The starting design is a 77-residue minibinder that lays its second and third helices, and the loop between them, against a C-type cytochrome from Rhodoferax.

Target sequence: MLGASLLAQAQTVDVAAAEALVLANKCNKCHSVDKQKDGPSFKKTAAKYKGKADAEAKLVTHLTTSPMIEIEGVKEEHTKVKAKDDAAIKNLAQYILTR

Starting binder: QISEAIIKMLKSIFMVIKRLAREVDNDRLRRKVRVFEAILDIMENFDLDPEELFDMYEFFLDKADEFFELVAESMNQ

Predicted complex (target, then binder):
Amino acid sequence: MLGASLLAQAQTVDVAAAEALVLANKCNKCHSVDKQKDGPSFKKTAAKYKGKADAEAKLVTHLTTSPMIEIEGVKEEHTKVKAKDDAAIKNLAQYILTR
Amino acid sequence: QISEAIIKMLKSIFMVIKRLAREVDNDRLRRKVRVFEAILDIMENFDLDPEELFDMYEFFLDKADEFFELVAESMNQ
């Protein structure tokens, strides 16, 4: 009972896979972990979603649907993440949420 | 091509890394093996431009330096 519940919640973010994917998709051109660039830092994004149950789903949607974003008054489409599968995209979302 | 040669060289380095992680028998070293798998998987399966390829190559080398430093620390026991 208690042990099964604790085991079910033992999820680990694959930091290595997420960092590699960040570089492969050039996310670092607009984002960093702790400083504002053209996009918000990953820490700022994590803070925005702290305690929100739909955070992962919203980030996955953001990463997969090329939403319109605004940079210095110019509207652009956000890049669509190149990834091996949906699990890699969910892992990247959790990596961002845990910065 | 050049990308294939770089990937082949990195795979050779990775074979050494995997062997050291097994022989030193350290959980932290074993977990760090994963990053090299992730980098190589992307380099082999993604259509990377030269800048992206160079970034992945540099990332591999940075992580390899970290790994070998941990090996040296583990051997100071």

Binder residues V35, A38, I42, F46, M56 and F59 cover a target helix that displays A16, A17, A20, L21, L23 and A24. Around this nonpolar patch, binder R34 pairs with target D14, while binder D49, E51 and E52 meet the target lysines K26, K29 and K82. All structures here, and all gains, losses and ties, are computed rather than measured. Each design adds binder mutations to the parent sequence, the best one so far.

## V35F+K63R

Binder V35 rests on target A16, and binder K63 grazes target E19. Is V35F+K63R predicted to be a stronger binder than the parent sequence?

No, it is predicted to be weaker, and it has no reliable bound arrangement. Phenylalanine may be too bulky beside A16, though K63R could also contribute.

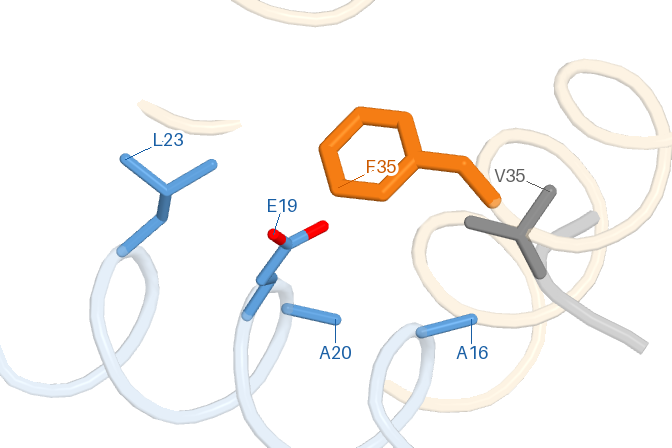
V35F, with the old side chain in gray, the new one in orange, and target A16, E19, A20 and L23 in blue. These views use one predicted model apiece and draw its polar contacts as dashes; the text counts only contacts that most of the models share.

## E51T+E52V

Binder E51 forms a salt bridge with target K29, and E52 does so with target K26 and K82. What is your verdict on E51T+E52V: tighter, looser or the same predicted binding?

About the same, so the parent sequence stays. T51 makes no lasting contact, while V52 lies against target A24 and K26. Nonpolar packing may offset the lost charge pairs.

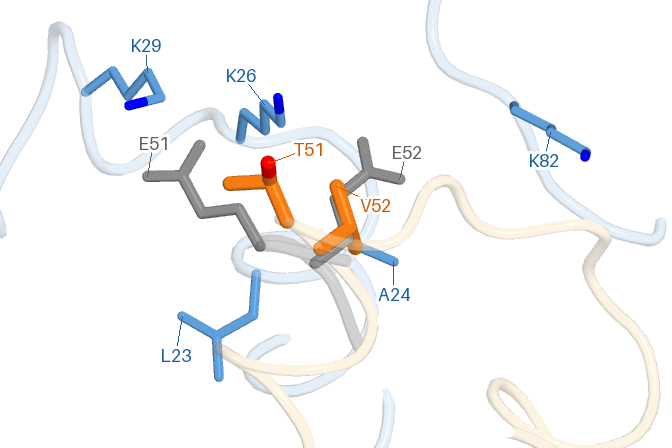
E51T+E52V near target A24, K26, K29 and K82.

## I42M

Binder I42 sits over target A20, L21 and A24. Should I42M count as a predicted gain in binding?

No, it is a predicted loss, and the binder's placement becomes uncertain. This shallow patch probably suits compact, branched isoleucine better than a long, flexible chain.

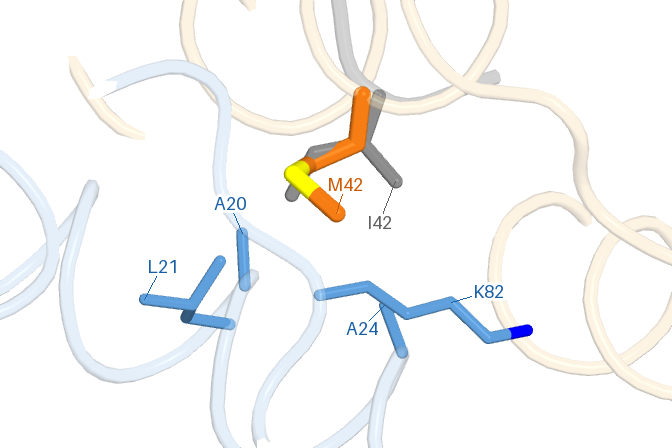
I42M beside target A20, L21 and A24.

## R34E+F59M

Binder R34 pairs with target D14, and F59 covers target E19, A20 and L23. Which is expected to bind more tightly, R34E+F59M or the parent sequence?

The parent sequence is. The variant yields no convincing complex. Glutamate may be repelled by D14, and methionine lacks the ring's broad surface, but the two effects cannot be separated.

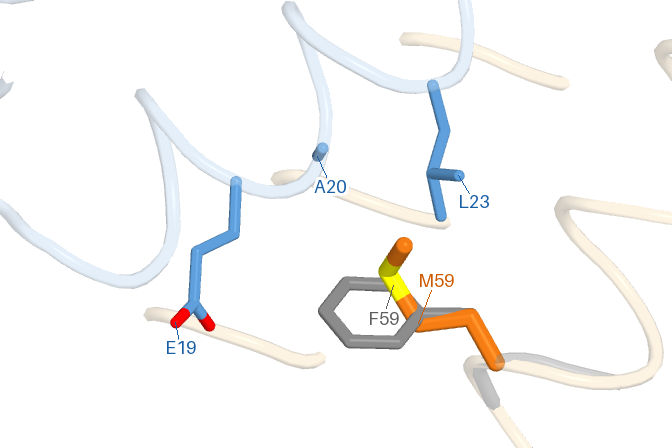
F59M overlaid on the parent's pose, with target E19, A20 and L23.

## I42L+E51Y

Binder I42 touches target A20, L21 and A24, while E51 pairs with target K29. Where does I42L+E51Y stand relative to the parent sequence in predicted binding?

Behind it, with no dependable fit to inspect. Leucine matches isoleucine in size but branches differently, so shape may matter at 42. Losing the charge at 51 could also play a part.

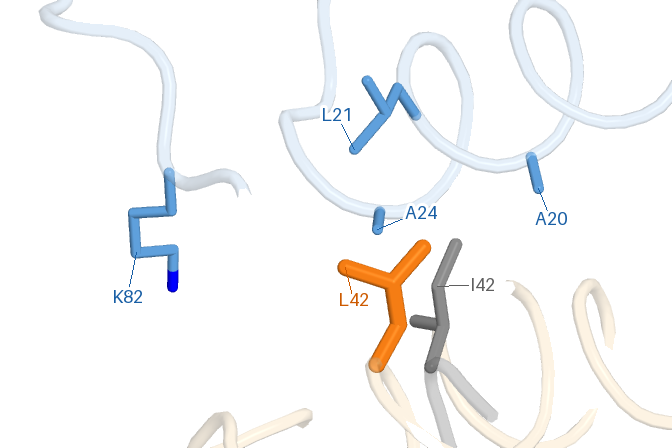
I42L beside target A20, L21 and A24.

## D41N+D47E

Binder D41 only brushes target K84, as D47 does target K82. Does D41N+D47E weaken or strengthen the modelled association?

It weakens it, and the bound position is unresolved. Neutralizing D41 may remove an attraction to K84, since opposite charges need not touch closely to interact, but neither mutation is tested alone.

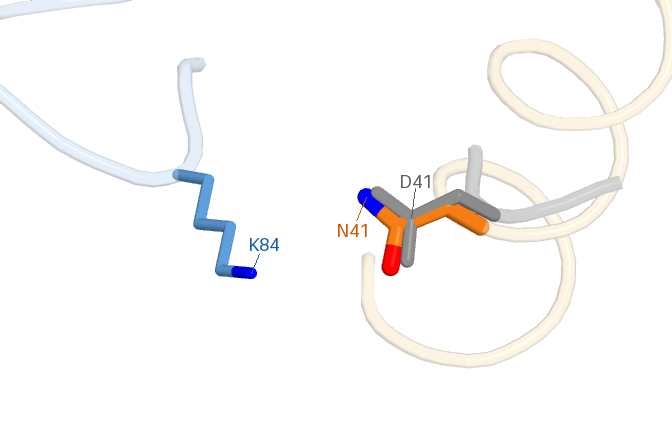
D41N near target K84.

## R34Y+V35W

Binder R34 forms a salt bridge with target D14, and its neighbor V35 meets target A16. Is R34Y+V35W expected to be a stronger binder?

No, it is expected to be weaker, and it finds no clear seat on the target. Tyrosine cannot replace arginine's charge, and tryptophan may crowd A16, as suspected for phenylalanine earlier.

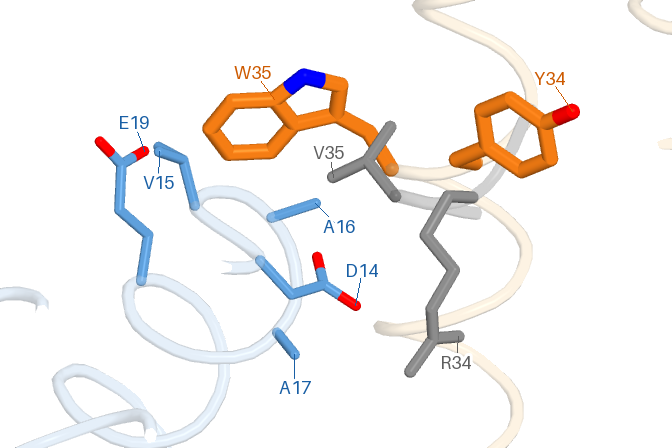
R34Y+V35W near target D14, A16 and A17.

## F46L

From the binder's loop, F46 reaches target L21, A24, K82 and A83. Is predicted binding tighter, looser or the same with F46L?

Tighter, and F46L enters the parent sequence. L46 keeps only the K82 and A83 contacts, while binder D47 gains a backbone hydrogen bond to K82. The smaller side chain may let the binder's loop settle against the target's loop.

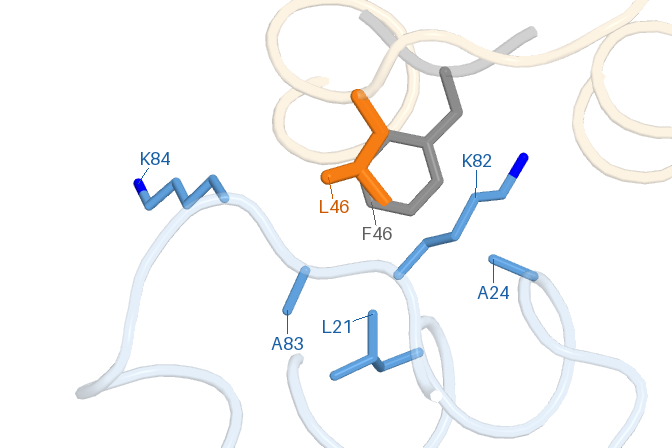
F46L among target L21, A24, K82 and A83.

## I42H

In the new parent sequence, I42 rests on target A20 and L21. Should I42H be considered a predicted gain-of-binding variant?

No, the predicted loss is large, and no trustworthy complex emerges. Histidine's polar ring probably fits poorly against side chains that offer it no hydrogen-bond partner.

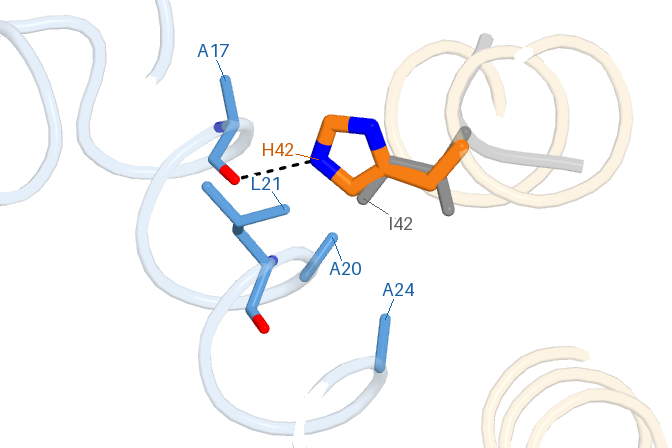
I42H beside target A17, A20, L21 and A24.

## D49E+E52K

Binder D49 now has no persistent contact, while E52 leans on target K26 and pairs with K82. Compare D49E+E52K with the parent sequence: which has the tighter computed binding?

The parent sequence does. E49 stays free, K52 still touches K26, and binder L48 reaches target A24. A positive charge among target lysines plausibly costs more than that added packing returns, although D49E may share the blame.

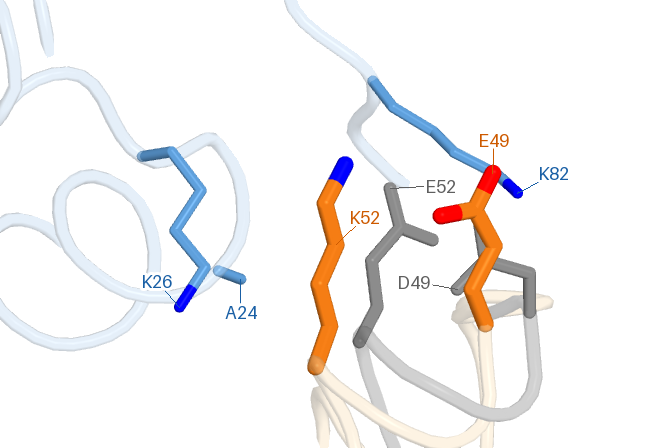
D49E+E52K near target A24, K26 and K82.

## I42K+D55N

Binder I42 covers target A20 and L21, whereas D55 has no regular partner. Where would you place I42K+D55N against the parent sequence in predicted binding?

Far behind, with its position on the target undefined. Burying lysine's charge on a nonpolar patch is the likely cause. That agrees with the other results at 42, though D55N is not ruled out.

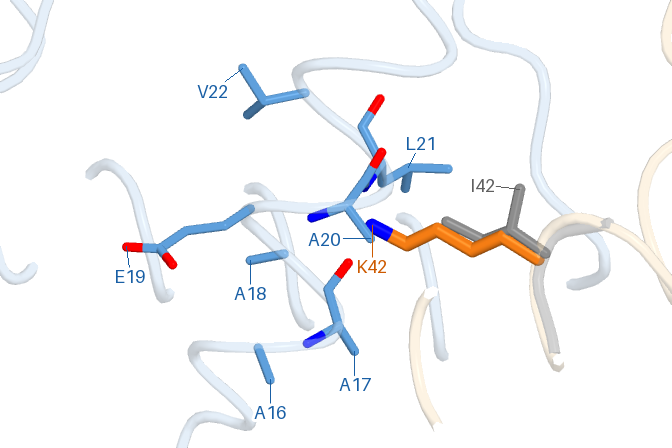
I42K superimposed on the parent's pose, near target A17, A20 and L21.

## M56L+E69R

Binder M56 lies across target A20, L23 and A24, and E69 makes no sustained contact. Does M56L+E69R weaken or strengthen the predicted association?

It strengthens it, and both mutations are carried forward. L56 keeps the same partners, and R69 stays unengaged. Binder L48 and E52 now meet target A24, and E52 replaces E51 in a salt bridge with target K26. Leucine may seat the helix more snugly, but a distant effect of R69 remains possible.

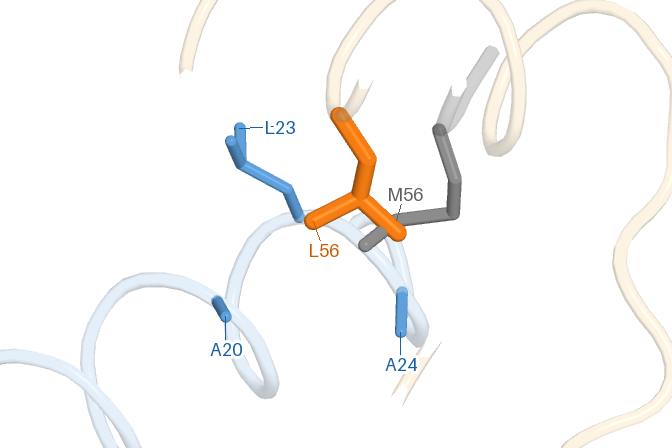
M56L against target A20, L23 and A24.

## E52Q

Binder E52 touches target A24 and K26 and forms salt bridges with K26 and K82. Is E52Q computed to be a stronger binder?

No, it is computed to be far weaker. Q52 gives up the salt bridges for a hydrogen bond to the backbone of A24, and binder L56 loses touch with A24. Because valine was tolerated here alongside E51T, lost charge may be only part of the story: the new bond may also disturb nearby packing.

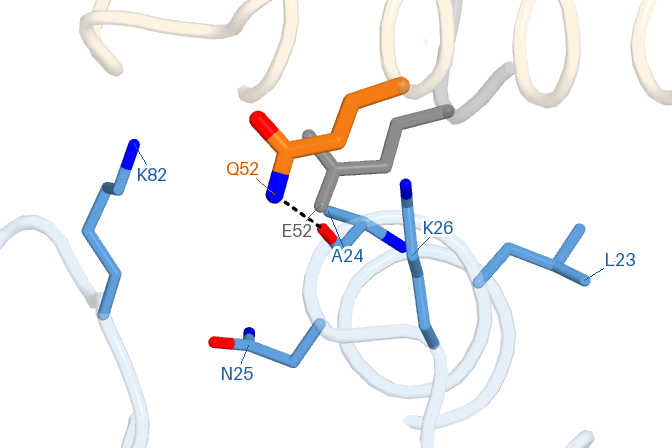
E52Q near target A24, K26 and K82.

## F14L

F14, in the binder's first helix, has no stable contact with the target. What is your call on F14L: tighter, looser or unchanged predicted binding?

Essentially unchanged, and the mutation is not kept. L14 does not engage the target either, which probably explains the tie.

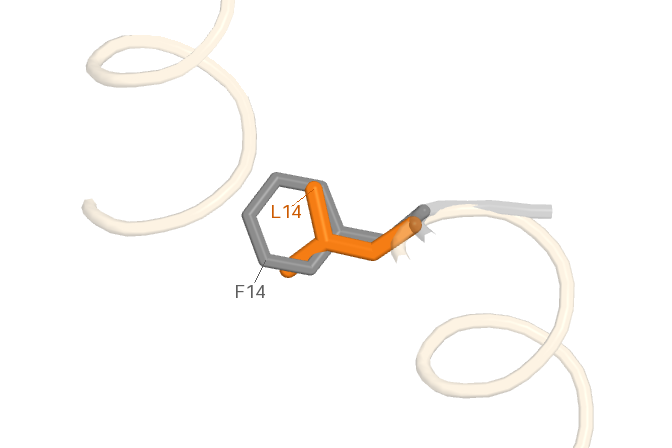
F14L, with no target residue close enough to draw.

## D47E+D55S

Binder D47 has a backbone hydrogen bond to target K82, and D55 now touches target L23. Should D47E+D55S count as a gain in modelled binding?

Yes, and both mutations join the parent sequence. E47 and S55 preserve those contacts, and binder E51 regains its salt bridge with target K26. Small, neutral serine may suit nonpolar L23 better than aspartate does. D47E also appeared in a losing pair, so its contribution is unclear.

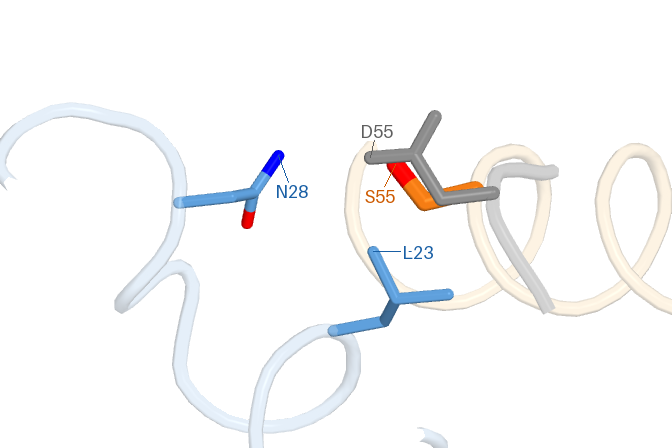
D55S near target L23 and N28.

## L46V+E52Q

Binder L46 rests on target K82 and A83, while E52 touches target A24 and K26 and pairs with K82. Which is predicted to bind more tightly, L46V+E52Q or the parent sequence?

The parent sequence, by a wide margin. V46 adds target K84 to its contacts, and Q52 hydrogen-bonds to K82 and the A24 backbone. However, binder L48 leaves A24, and S55 and L56 leave target L23. The resemblance to E52Q alone suggests that glutamine again unsettles the packing.

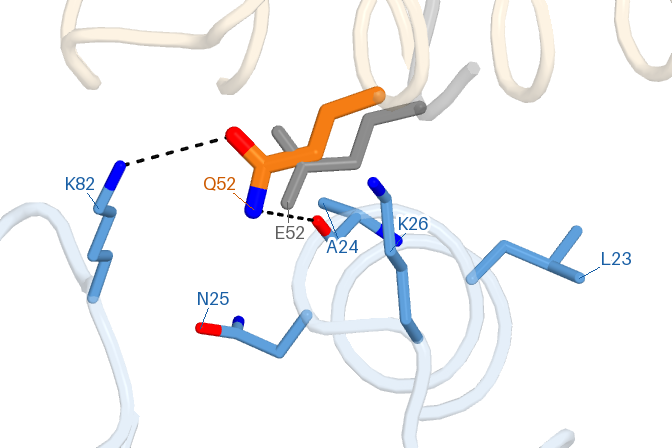
E52Q beside target L23, A24, K26 and K82.

## E23Q+V24I

The binder's own E23 and V24 lie in its first helix, without lasting target contacts. Where does E23Q+V24I stand relative to the parent sequence in expected binding?

About level, so neither mutation is retained. Both new side chains remain off the interface, where they presumably have little influence.

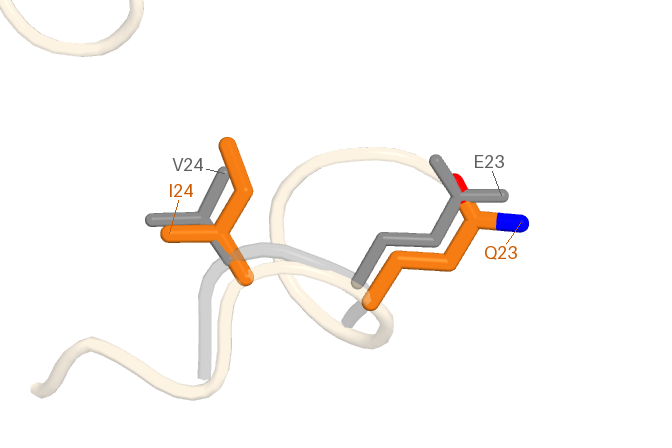
E23Q+V24I, with no target residue near enough to show.

## A64R

Binder A64 belongs to the third helix but has no consistent target partner. Does A64R weaken or strengthen the computed association?

It does neither appreciably, and the parent sequence stands. Even the long arginine finds no partner, suggesting that this position lies outside the binding face.

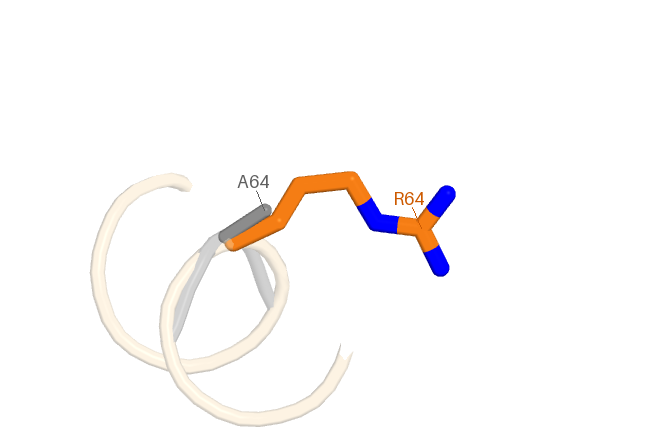
A64R, with no target residue within drawing range.

## The resulting binder

The best design carries F46L+D47E+D55S+M56L+E69R. It is predicted to bind far better than the starting design, and its modelled interface is well defined.

Final sequence: QISEAIIKMLKSIFMVIKRLAREVDNDRLRRKVRVFEAILDIMENLELDPEELFSLYEFFLDKADEFFRLVAESMNQ

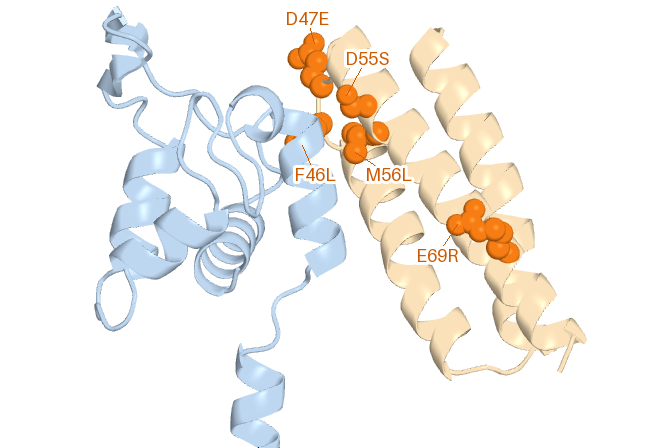
The whole final complex, with the target in pale blue, the binder in pale orange and the mutated side chains as orange spheres.

The predictions favor a closely fitted nonpolar surface over the target's alanine-rich helix. Binder position 42 prefers isoleucine against target A20 and L21: every design replacing it falls behind, most sharply with histidine or lysine. Small V35 and A38 cover target A16 and A17, while L48, S55, L56 and F59 gather around target L23 and A24. In the binder's loop, leucine is favored over phenylalanine at 46, beside a backbone hydrogen bond from position 47 to target K82.

At the rim, the favored designs offer complementary charges: binder R34 for target D14, D41 for K84, D49 and E51 for K26, E51 also for K29, and E52 for K82. Much of this evidence comes from paired mutations, and the tie for E51T+E52V suggests that some salt bridges can be traded for packing.

The predictions argue against large aromatic rings at 35, polar or charged side chains at 42, and lysine or especially glutamine at 52. They favor keeping the central packing intact, even over adding a new hydrogen bond at its edge.